# Tuning a helical minibinder against the ribonuclease P protein

A surface rich in both tyrosines and positive charges poses a double problem. Aromatic rings call for close nonpolar packing, while lysines and arginines need polar partners or access to water. Such a site, on the ribonuclease P protein component from Eubacteriales, was the target of a 71-residue minibinder.

Target sequence: MKPVTLKLNKEYKRAYYRGSYKAGPLLVTYMVKNNRRMIRYGITTGKKIGNAVKRNRSRRIIRAAFRQFLDDFSFSDFPEGLDFVFVAREKTPEAKSTDLYKAMRYQVSHLLSKQK

Starting binder: MRPLTEEEAAEKARELKAVFERLAERGALSDSEFVELMDAGWEYENRARPGSEAARELRELVLEVLELYLQ

Folding the sequences together gives this model.
Amino acid sequence: MKPVTLKLNKEYKRAYYRGSYKAGPLLVTYMVKNNRRMIRYGITTGKKIGNAVKRNRSRRIIRAAFRQFLDDFSFSDFPEGLDFVFVAREKTPEAKSTDLYKAMRYQVSHLLSKQK
Amino acid sequence: MRPLTEEEAAEKARELKAVFERLAERGALSDSEFVELMDAGWEYENRARPGSEAARELRELVLEVLELYLQ
């Protein structure tokens, strides 16, 4: 399944202001309910990531990790829908894809467990 | 984790803000400082009463931490 992306700055801001979050060395994950009955996501890269090549690499590996997570995880317990914002860290562009996936899996699972 | 009283939450918010402001004078945060501030802010907000002034202040502080880290 191809996840839907966030398009508007206000959607990112809502996640930051209203969402739950978990930080880690490779990734920061924000999560907020969206009431759209779908899963959406966005990716933020700051200047610390590096040049455009590194920022694009960070987006690609985060996107790949999230698509794999969606294949491996069921959101049936969250029918209202969720928005995620993933914030790349300085080391994200150099991370192994498996380590990034593990970080994302841990952070998202942690955040979901706090919702109940 | 136990809920914080209103007084405890206000104290935690003030303490964390003071730490952040001291670090922000340098214009940047290290990776460890960023994680520590984010984790503390998250913990204290979740232990504060939902909708309280302390919870709002902690969320705003976490946003300032994130913005400084990303610049």

Every structure and outcome here was computed, and none was tested by experiment. The binder met the target mainly through its second and third helices. In each round, a script mutated the best design so far, called the parent, and the variant was compared with it.

## Round 1: Val35→Gln and Leu63→Ser

Binder Val35, in helix 2, only grazed target Arg89, while Leu63, in helix 3, lay against target Tyr16 and Tyr17. The predicted consequence for complex formation was a large gain, and the variant became the parent.

Gln35 hydrogen-bonded to Arg89. Ser63 kept the Tyr17 contact and hydrogen-bonded to the Tyr16 backbone, and binder Glu67 gained a salt bridge to target Lys13. Better polar pairing probably helped, though neither mutation could be credited alone.

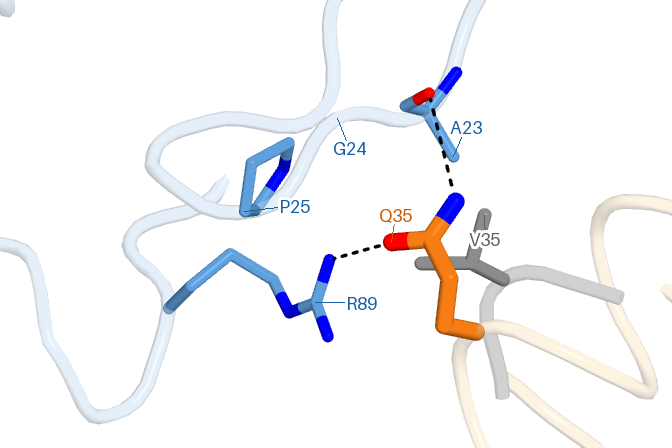
Val35→Gln near target Ala23, Gly24, Pro25 and Arg89, with the old side chain gray, the new one orange and target residues blue. Throughout, dashed lines are the polar contacts of just the one model drawn; the description keeps to bonds found in a majority of the models.

## Round 2: Asp31→Gly and Leu66→Ile

Binder Asp31, in helix 2, held target Arg89 through a salt bridge and a backbone hydrogen bond, despite the like charge of target Glu90 nearby. Leu66, in helix 3, nestled against target Tyr16, Tyr30 and Val87. Predicted affinity worsened sharply, and the parent stayed.

No reliable complex emerged. Glycine removed the charge, and isoleucine branches closer to the backbone than leucine; either could have been responsible.

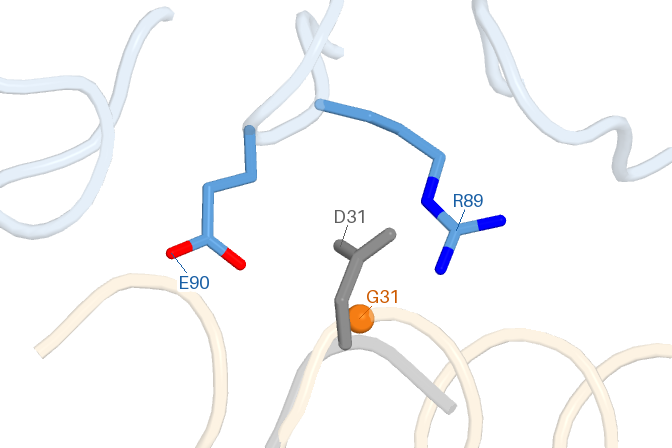
Asp31→Gly beside target Arg89 and Glu90.

## Round 3: Glu67→Met

Besides its salt bridge to target Lys13, binder Glu67 in helix 3 hydrogen-bonded to target Tyr17. For this binder, the mutation was predicted to be roughly binding-neutral, and it was not kept.

Met67 rested on target Tyr16 instead, apparently trading polar contacts for packing of similar worth.

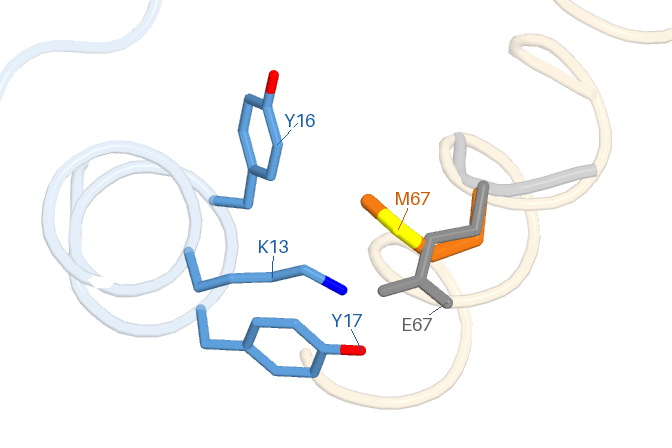
Glu67→Met among target Lys13, Tyr16 and Tyr17.

## Round 4: Ala28→Glu, Gln35→Asp and Glu60→Gly

Binder Gln35 hydrogen-bonded to target Arg89, whereas Ala28, in a loop, and Glu60, in helix 3, had no lasting target contacts. Modelled binding after these mutations was much reduced, and they were dropped.

Asp35 formed a salt bridge with Arg89, but binder Asp31 lost its hold on that arginine. The acids may have competed for one partner, or Gly60 may have loosened its helix.

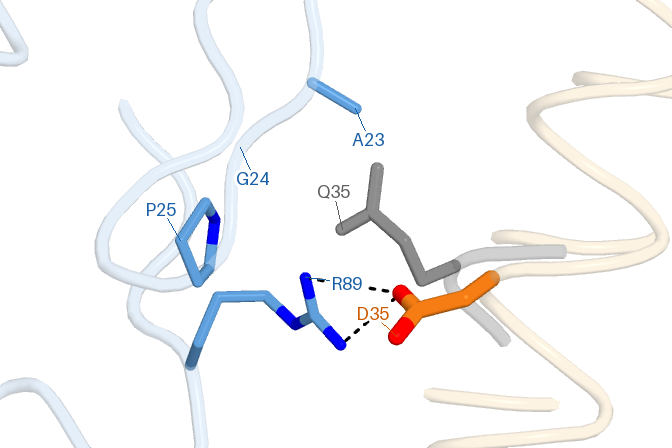
Gln35→Asp near target Ala23, Gly24, Pro25 and Arg89.

## Round 5: Glu45→Asp and Leu66→Asp

Binder Glu45, in helix 2, just brushed target Tyr21, and Leu66 sat among target Tyr16, Tyr30 and Val87. The computed result was a large loss, leaving the parent in place.

The variant had no dependable binding arrangement. Stripping water from a carboxylate in a nonpolar patch is costly, which made Asp66 the likelier cause, although Asp45 could have contributed.

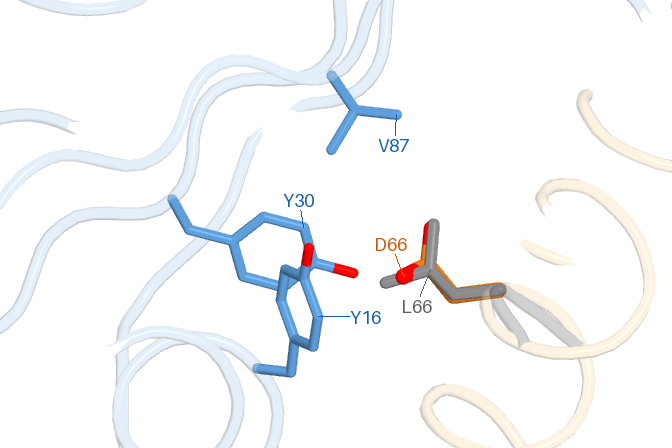
Leu66→Asp by target Tyr16, Tyr30 and Val87, with the variant laid onto the parent's pose.

## Round 6: Gln35→Val, Asp39→Asn and Tyr69→Trp

Binder Gln35 bonded to target Arg89, and Asp39, also in helix 2, skimmed target Ala23. Tyr69, in helix 3, packed against target Lys48 and Arg89 and hydrogen-bonded to Arg89 and the Glu90 backbone. Predicted affinity fell steeply, and the variant was discarded.

It could not be placed with confidence. Losing both the glutamine amide and the tyrosine hydroxyl plausibly undid the network around Arg89, but the mutations' separate effects were unknown.

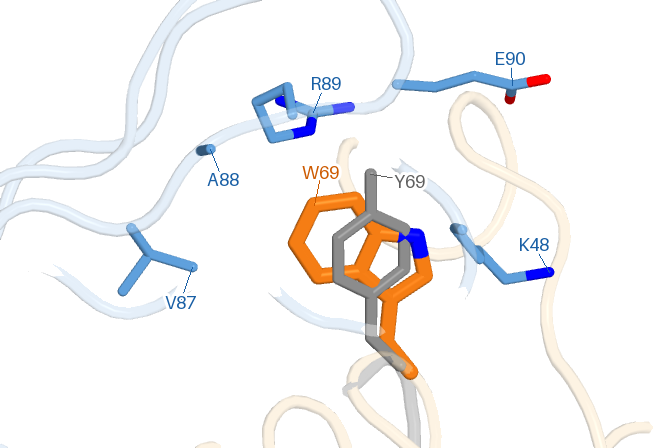
Tyr69→Trp near target Lys48, Arg89 and Glu90, with the variant overlaid on the parent's pose.

## Round 7: Leu70→His

Binder Leu70, at the end of helix 3, touched target Thr44 and shared a backbone-to-backbone hydrogen bond with target Lys47. This mutation was predicted to hinder binding greatly and was rejected.

No trustworthy pose remained. Histidine could offer the same backbone bond, so its flat, polar ring probably fitted poorly where leucine had packed.

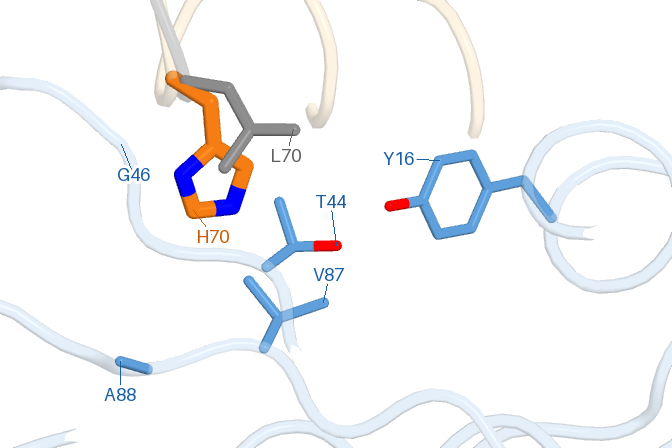
Leu70→His near target Tyr16, Thr44, Gly46 and Val87, with the variant set on the parent's pose.

## Round 8: Glu45→Phe

Binder Glu45 made only glancing contact with target Tyr21. After the mutation, computed binding was far weaker, so the parent stood.

The complex became too uncertain to interpret, and so faint a contact did not explain the loss. Crowding or the removal of a negative charge was possible.

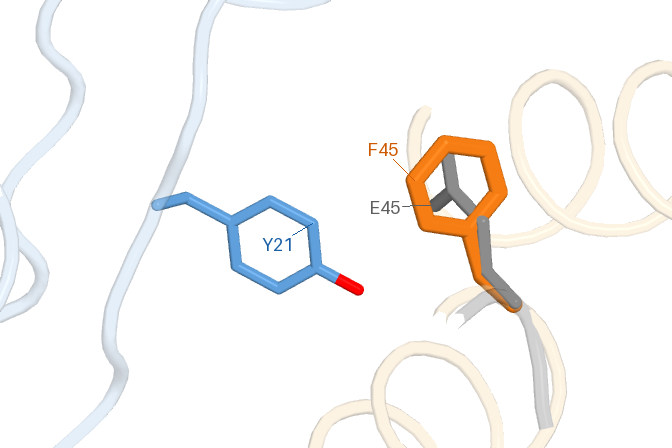
Glu45→Phe beside target Tyr21, with the variant superposed on the parent's pose.

## Round 9: Leu29→Tyr

Binder Leu29, in the loop before helix 2, made a backbone hydrogen bond to target Lys48. The predicted effect on complex formation was a loss, and the mutation was set aside.

The binder shifted, bringing Tyr29 and Phe34 onto target Ile49. Binder Asp39 paired with target Arg89 while Asp31 let go. The larger ring seemed to favor a different, poorer seating.

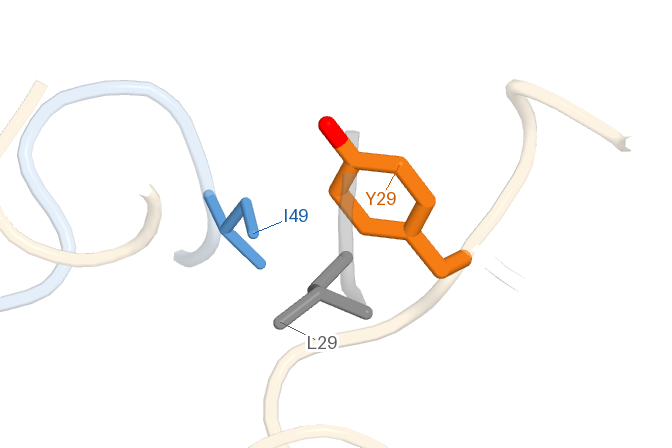
Leu29→Tyr beside target Ile49, with the old binder laid onto the new pose.

## Round 10: Asp31→Ala and Glu67→Lys

Binder Asp31 and Glu67 formed salt bridges with target Arg89 and Lys13, respectively. Modelled affinity worsened greatly, and the parent was retained.

No convincing complex formed. Round 3 had shown that the Lys13 bridge was dispensable, so suspicion fell on losing the acid at 31, placing a positive charge near Lys13, or both.

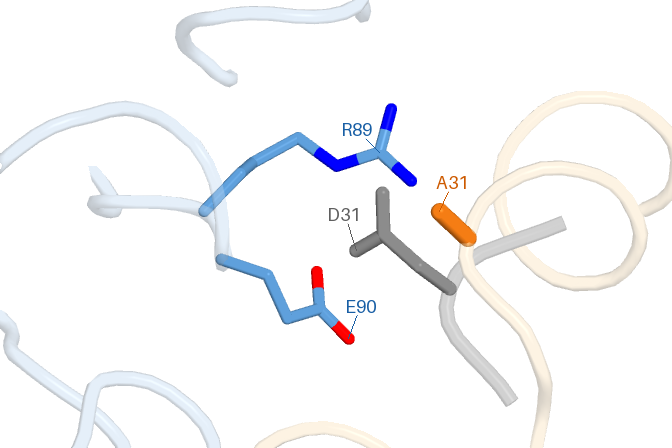
Asp31→Ala next to target Arg89 and Glu90.

## Round 11: Leu29→Ile

Binder Leu29 engaged target Lys48 through a backbone hydrogen bond. The swap was predicted to leave binding about the same and was not adopted.

Ile29 preserved that bond, and binder Leu70 picked up contact with target Tyr16. Unlike tyrosine, an aliphatic side chain of the same size apparently left the loop undisturbed.

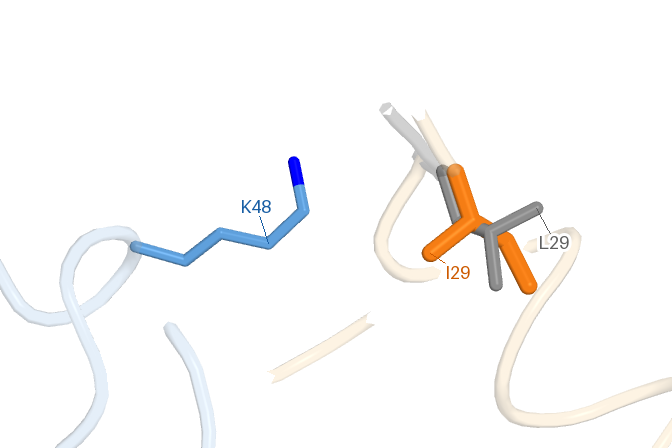
Leu29→Ile beside target Lys48.

## Round 12: Arg59→Leu

Binder Arg59, in helix 3, lay against target Tyr17 and Tyr21 and hydrogen-bonded to the backbone of target Tyr17 and Gly19. Predicted binding after the mutation was greatly reduced, and the arginine stayed.

The variant found no well-defined pose. Leucine lacks both the reach and the hydrogen-bond donors to serve those backbone carbonyls, which probably accounted for the loss.

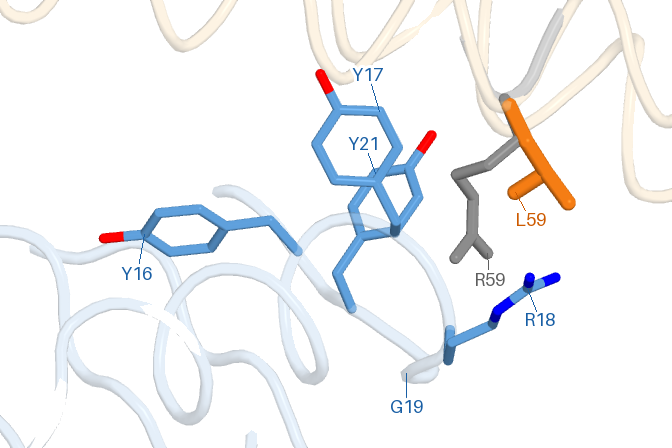
Arg59→Leu near target Tyr16, Tyr17, Gly19 and Tyr21, with the variant placed on the parent's pose.

## Round 13: Glu45→Asp and Leu66→Trp

Binder Glu45 sat at the fringe of target Tyr21, while Leu66 filled the patch formed by target Tyr16, Tyr30 and Val87. The computed consequence was a large loss, and neither mutation was kept.

Asp45 hydrogen-bonded to Tyr21, and Trp66 touched target Tyr16, Tyr17 and Tyr30, hydrogen-bonding to the last. But the binder moved, breaking its Leu29 bond to target Lys48 and its Asp31 bonds to target Arg89. The bulky indole may have forced that move, though it was not tested alone.

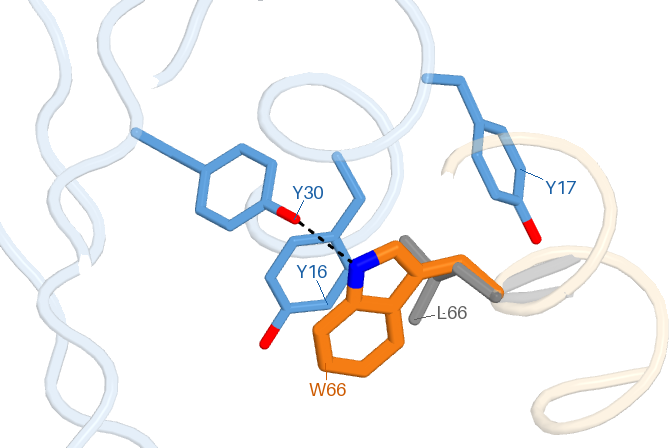
Leu66→Trp among target Tyr16, Tyr17 and Tyr30, with the old binder overlaid on the new pose.

## Round 14: Phe34→Gln

Binder Phe34, in helix 2, pressed against target Val28 and Arg89. Predicted affinity dropped markedly, so the parent was unchanged.

Gln34 made no persistent target contact, the binder slid, and its Asp39 replaced Asp31 as the partner of Arg89. The ring had probably both covered the valine and steadied the arginine.

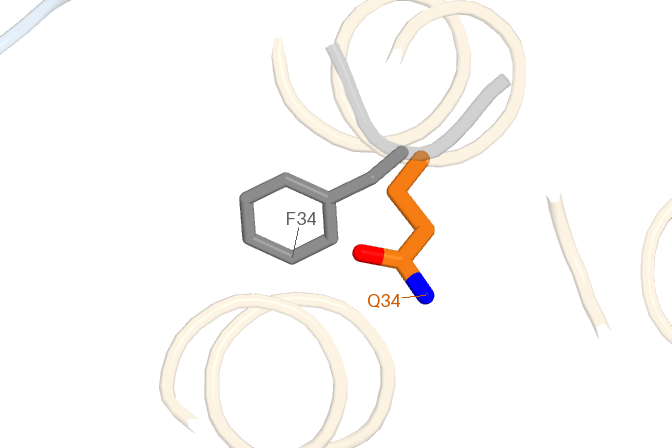
Phe34→Gln with the old binder laid onto the new pose, where no target residue is close enough to draw.

## Round 15: Asp31→Glu, Arg49→Glu and Glu67→Met

Binder Asp31 paired with target Arg89, and Glu67 with target Lys13 and Tyr17. Arg49, in a binder loop, had no stable target contact. Together these mutations were predicted to help binding, and the variant became the parent.

Glu31 kept the Arg89 bonds and also formed a salt bridge with target Lys48. Met67 lay on target Tyr16, and binder Gln35 gained packing on target Ala23. Because Met67 alone had been neutral, the longer acid at 31 was an attractive explanation. Glu49 still made no contact but could have improved overall charge complementarity.

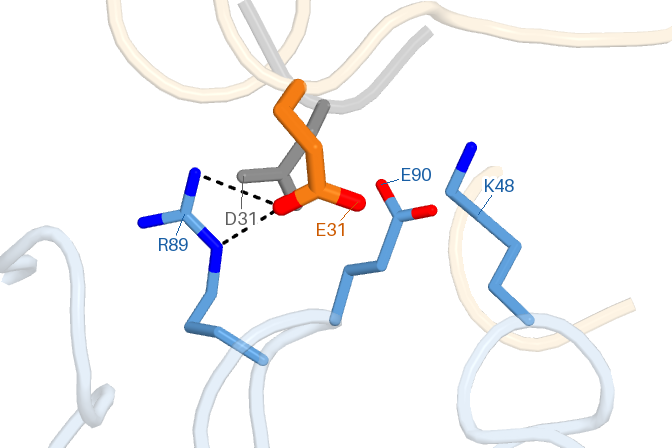
Asp31→Glu among target Lys48, Arg89 and Glu90.

## Round 16: Tyr69→Leu and Leu70→Met

Binder Tyr69 contacted target Lys48, Arg89 and Glu90, while Leu70 rested on target Thr44 and Gly46 and bonded to the Lys47 backbone. Modelled binding afterwards was far weaker, and both mutations were dropped.

In a shifted pose, Leu69 took over the Lys47 bond and touched target Ile49, and Met70 moved to target Tyr12 and Tyr16. Binder Leu29 and Glu31 lost their bonds to Lys48. The original pair seemed to have kept the helix in register.

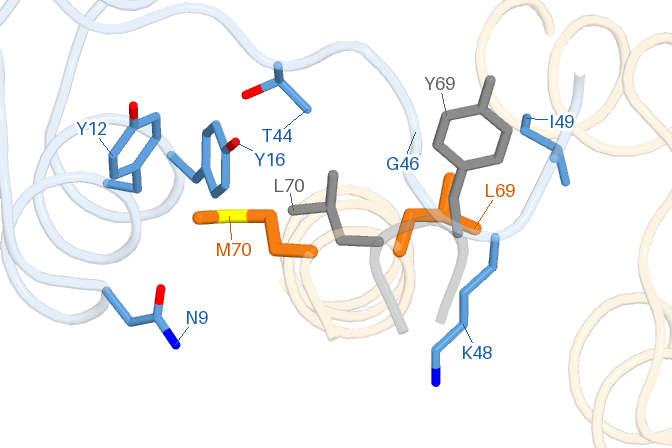
Tyr69→Leu and Leu70→Met near target Tyr12, Tyr16, Thr44, Lys48 and Ile49, with the old binder set on the new pose.

## Round 17: Glu31→Asn and Ser63→Trp

Binder Glu31 bridged target Lys48 and Arg89, and Ser63 now only packed against target Tyr17. The predicted outcome was a large loss, so the parent remained.

Asn31 hydrogen-bonded to target Glu90 and kept the backbone bond to Arg89, but the salt bridges vanished. Trp63 touched target Tyr16 and Tyr17, while binder Leu70 left target Gly46. Lost charge, added bulk or both could have been to blame.

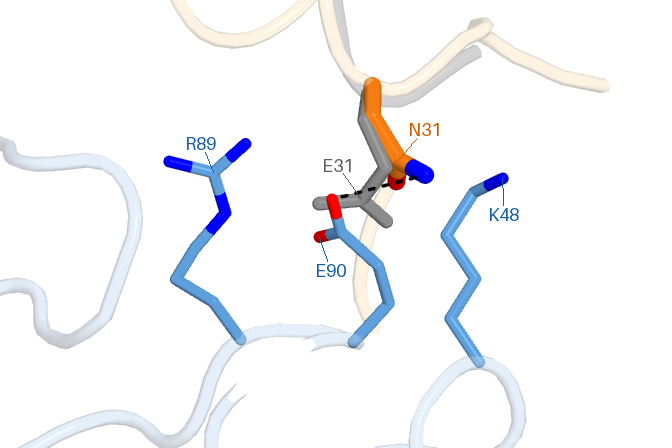
Glu31→Asn beside target Lys48, Arg89 and Glu90.

## Round 18: Ser63→Val

Binder Ser63 leaned on target Tyr17. Predicted affinity improved with this mutation, which was kept.

Val63 packed against both target Tyr16 and Tyr17. It probably supplied nonpolar surface that serine lacked, in a more compact form than leucine or tryptophan.

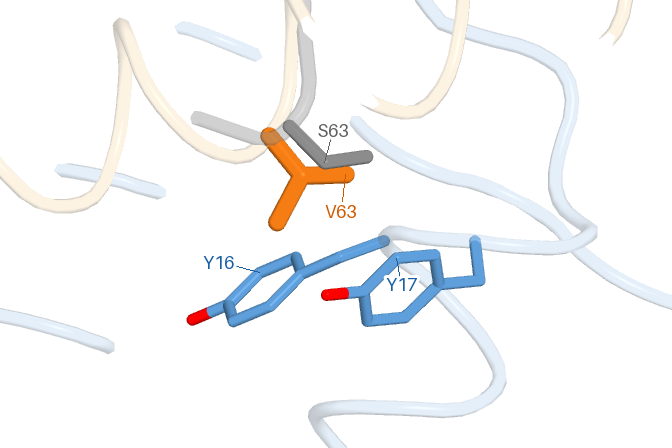
Ser63→Val against target Tyr16 and Tyr17.

## What this target wants from a binder

The round 18 design was the best overall, with a confidently modelled interface and far better predicted binding than the start. It carried Asp31→Glu, Val35→Gln, Arg49→Glu, Leu63→Val and Glu67→Met.

Final binder: MRPLTEEEAAEKARELKAVFERLAERGALSESEFQELMDAGWEYENRAEPGSEAARELRELVVEVLMLYLQ

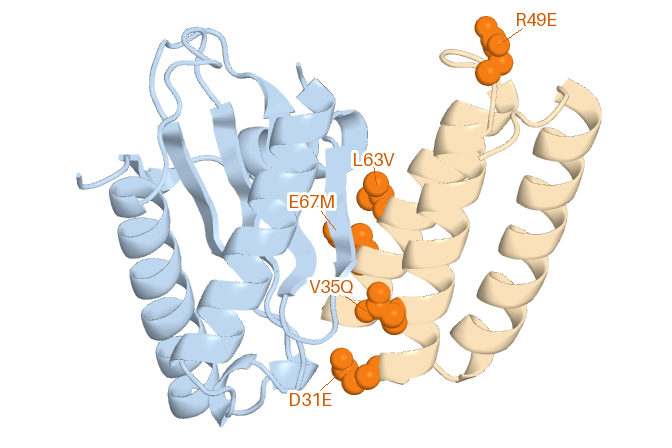
The final complex, with the target pale blue, the binder pale orange and side chains that differ from the start as orange spheres.

Around target Lys48 and Arg89, the predictions favor an acid at binder position 31, with glutamate able to reach both. They also favor a neutral hydrogen-bonding Gln35, aromatic Phe34, and Tyr69 with its ring and hydroxyl. Leucine or isoleucine suits position 29, which binds through its backbone.

Along the target's tyrosines, they favor compact nonpolar Val63, Leu66 against Tyr16, Tyr30 and Val87, and Arg59 for the backbone carbonyls. Binder position 67 accepts methionine or glutamate, and Leu70 seats the helix end by target Thr44 and Lys47. Binder Met38, Trp42 and Val62 cover target Tyr21 but were never varied.

The predictions argue against bulky rings at binder positions 29 and 45, polar replacements for Phe34 or Leu70, and leucine at 59. Less certainly, since other mutations came along, they disfavor an uncharged 31, an acid at 35, lysine at 67, tryptophan at 63 and replacing Leu66 or Tyr69. Above all, they favor keeping the binder seated, since new contacts did not compensate when its hold on target Lys48 and Arg89 slipped.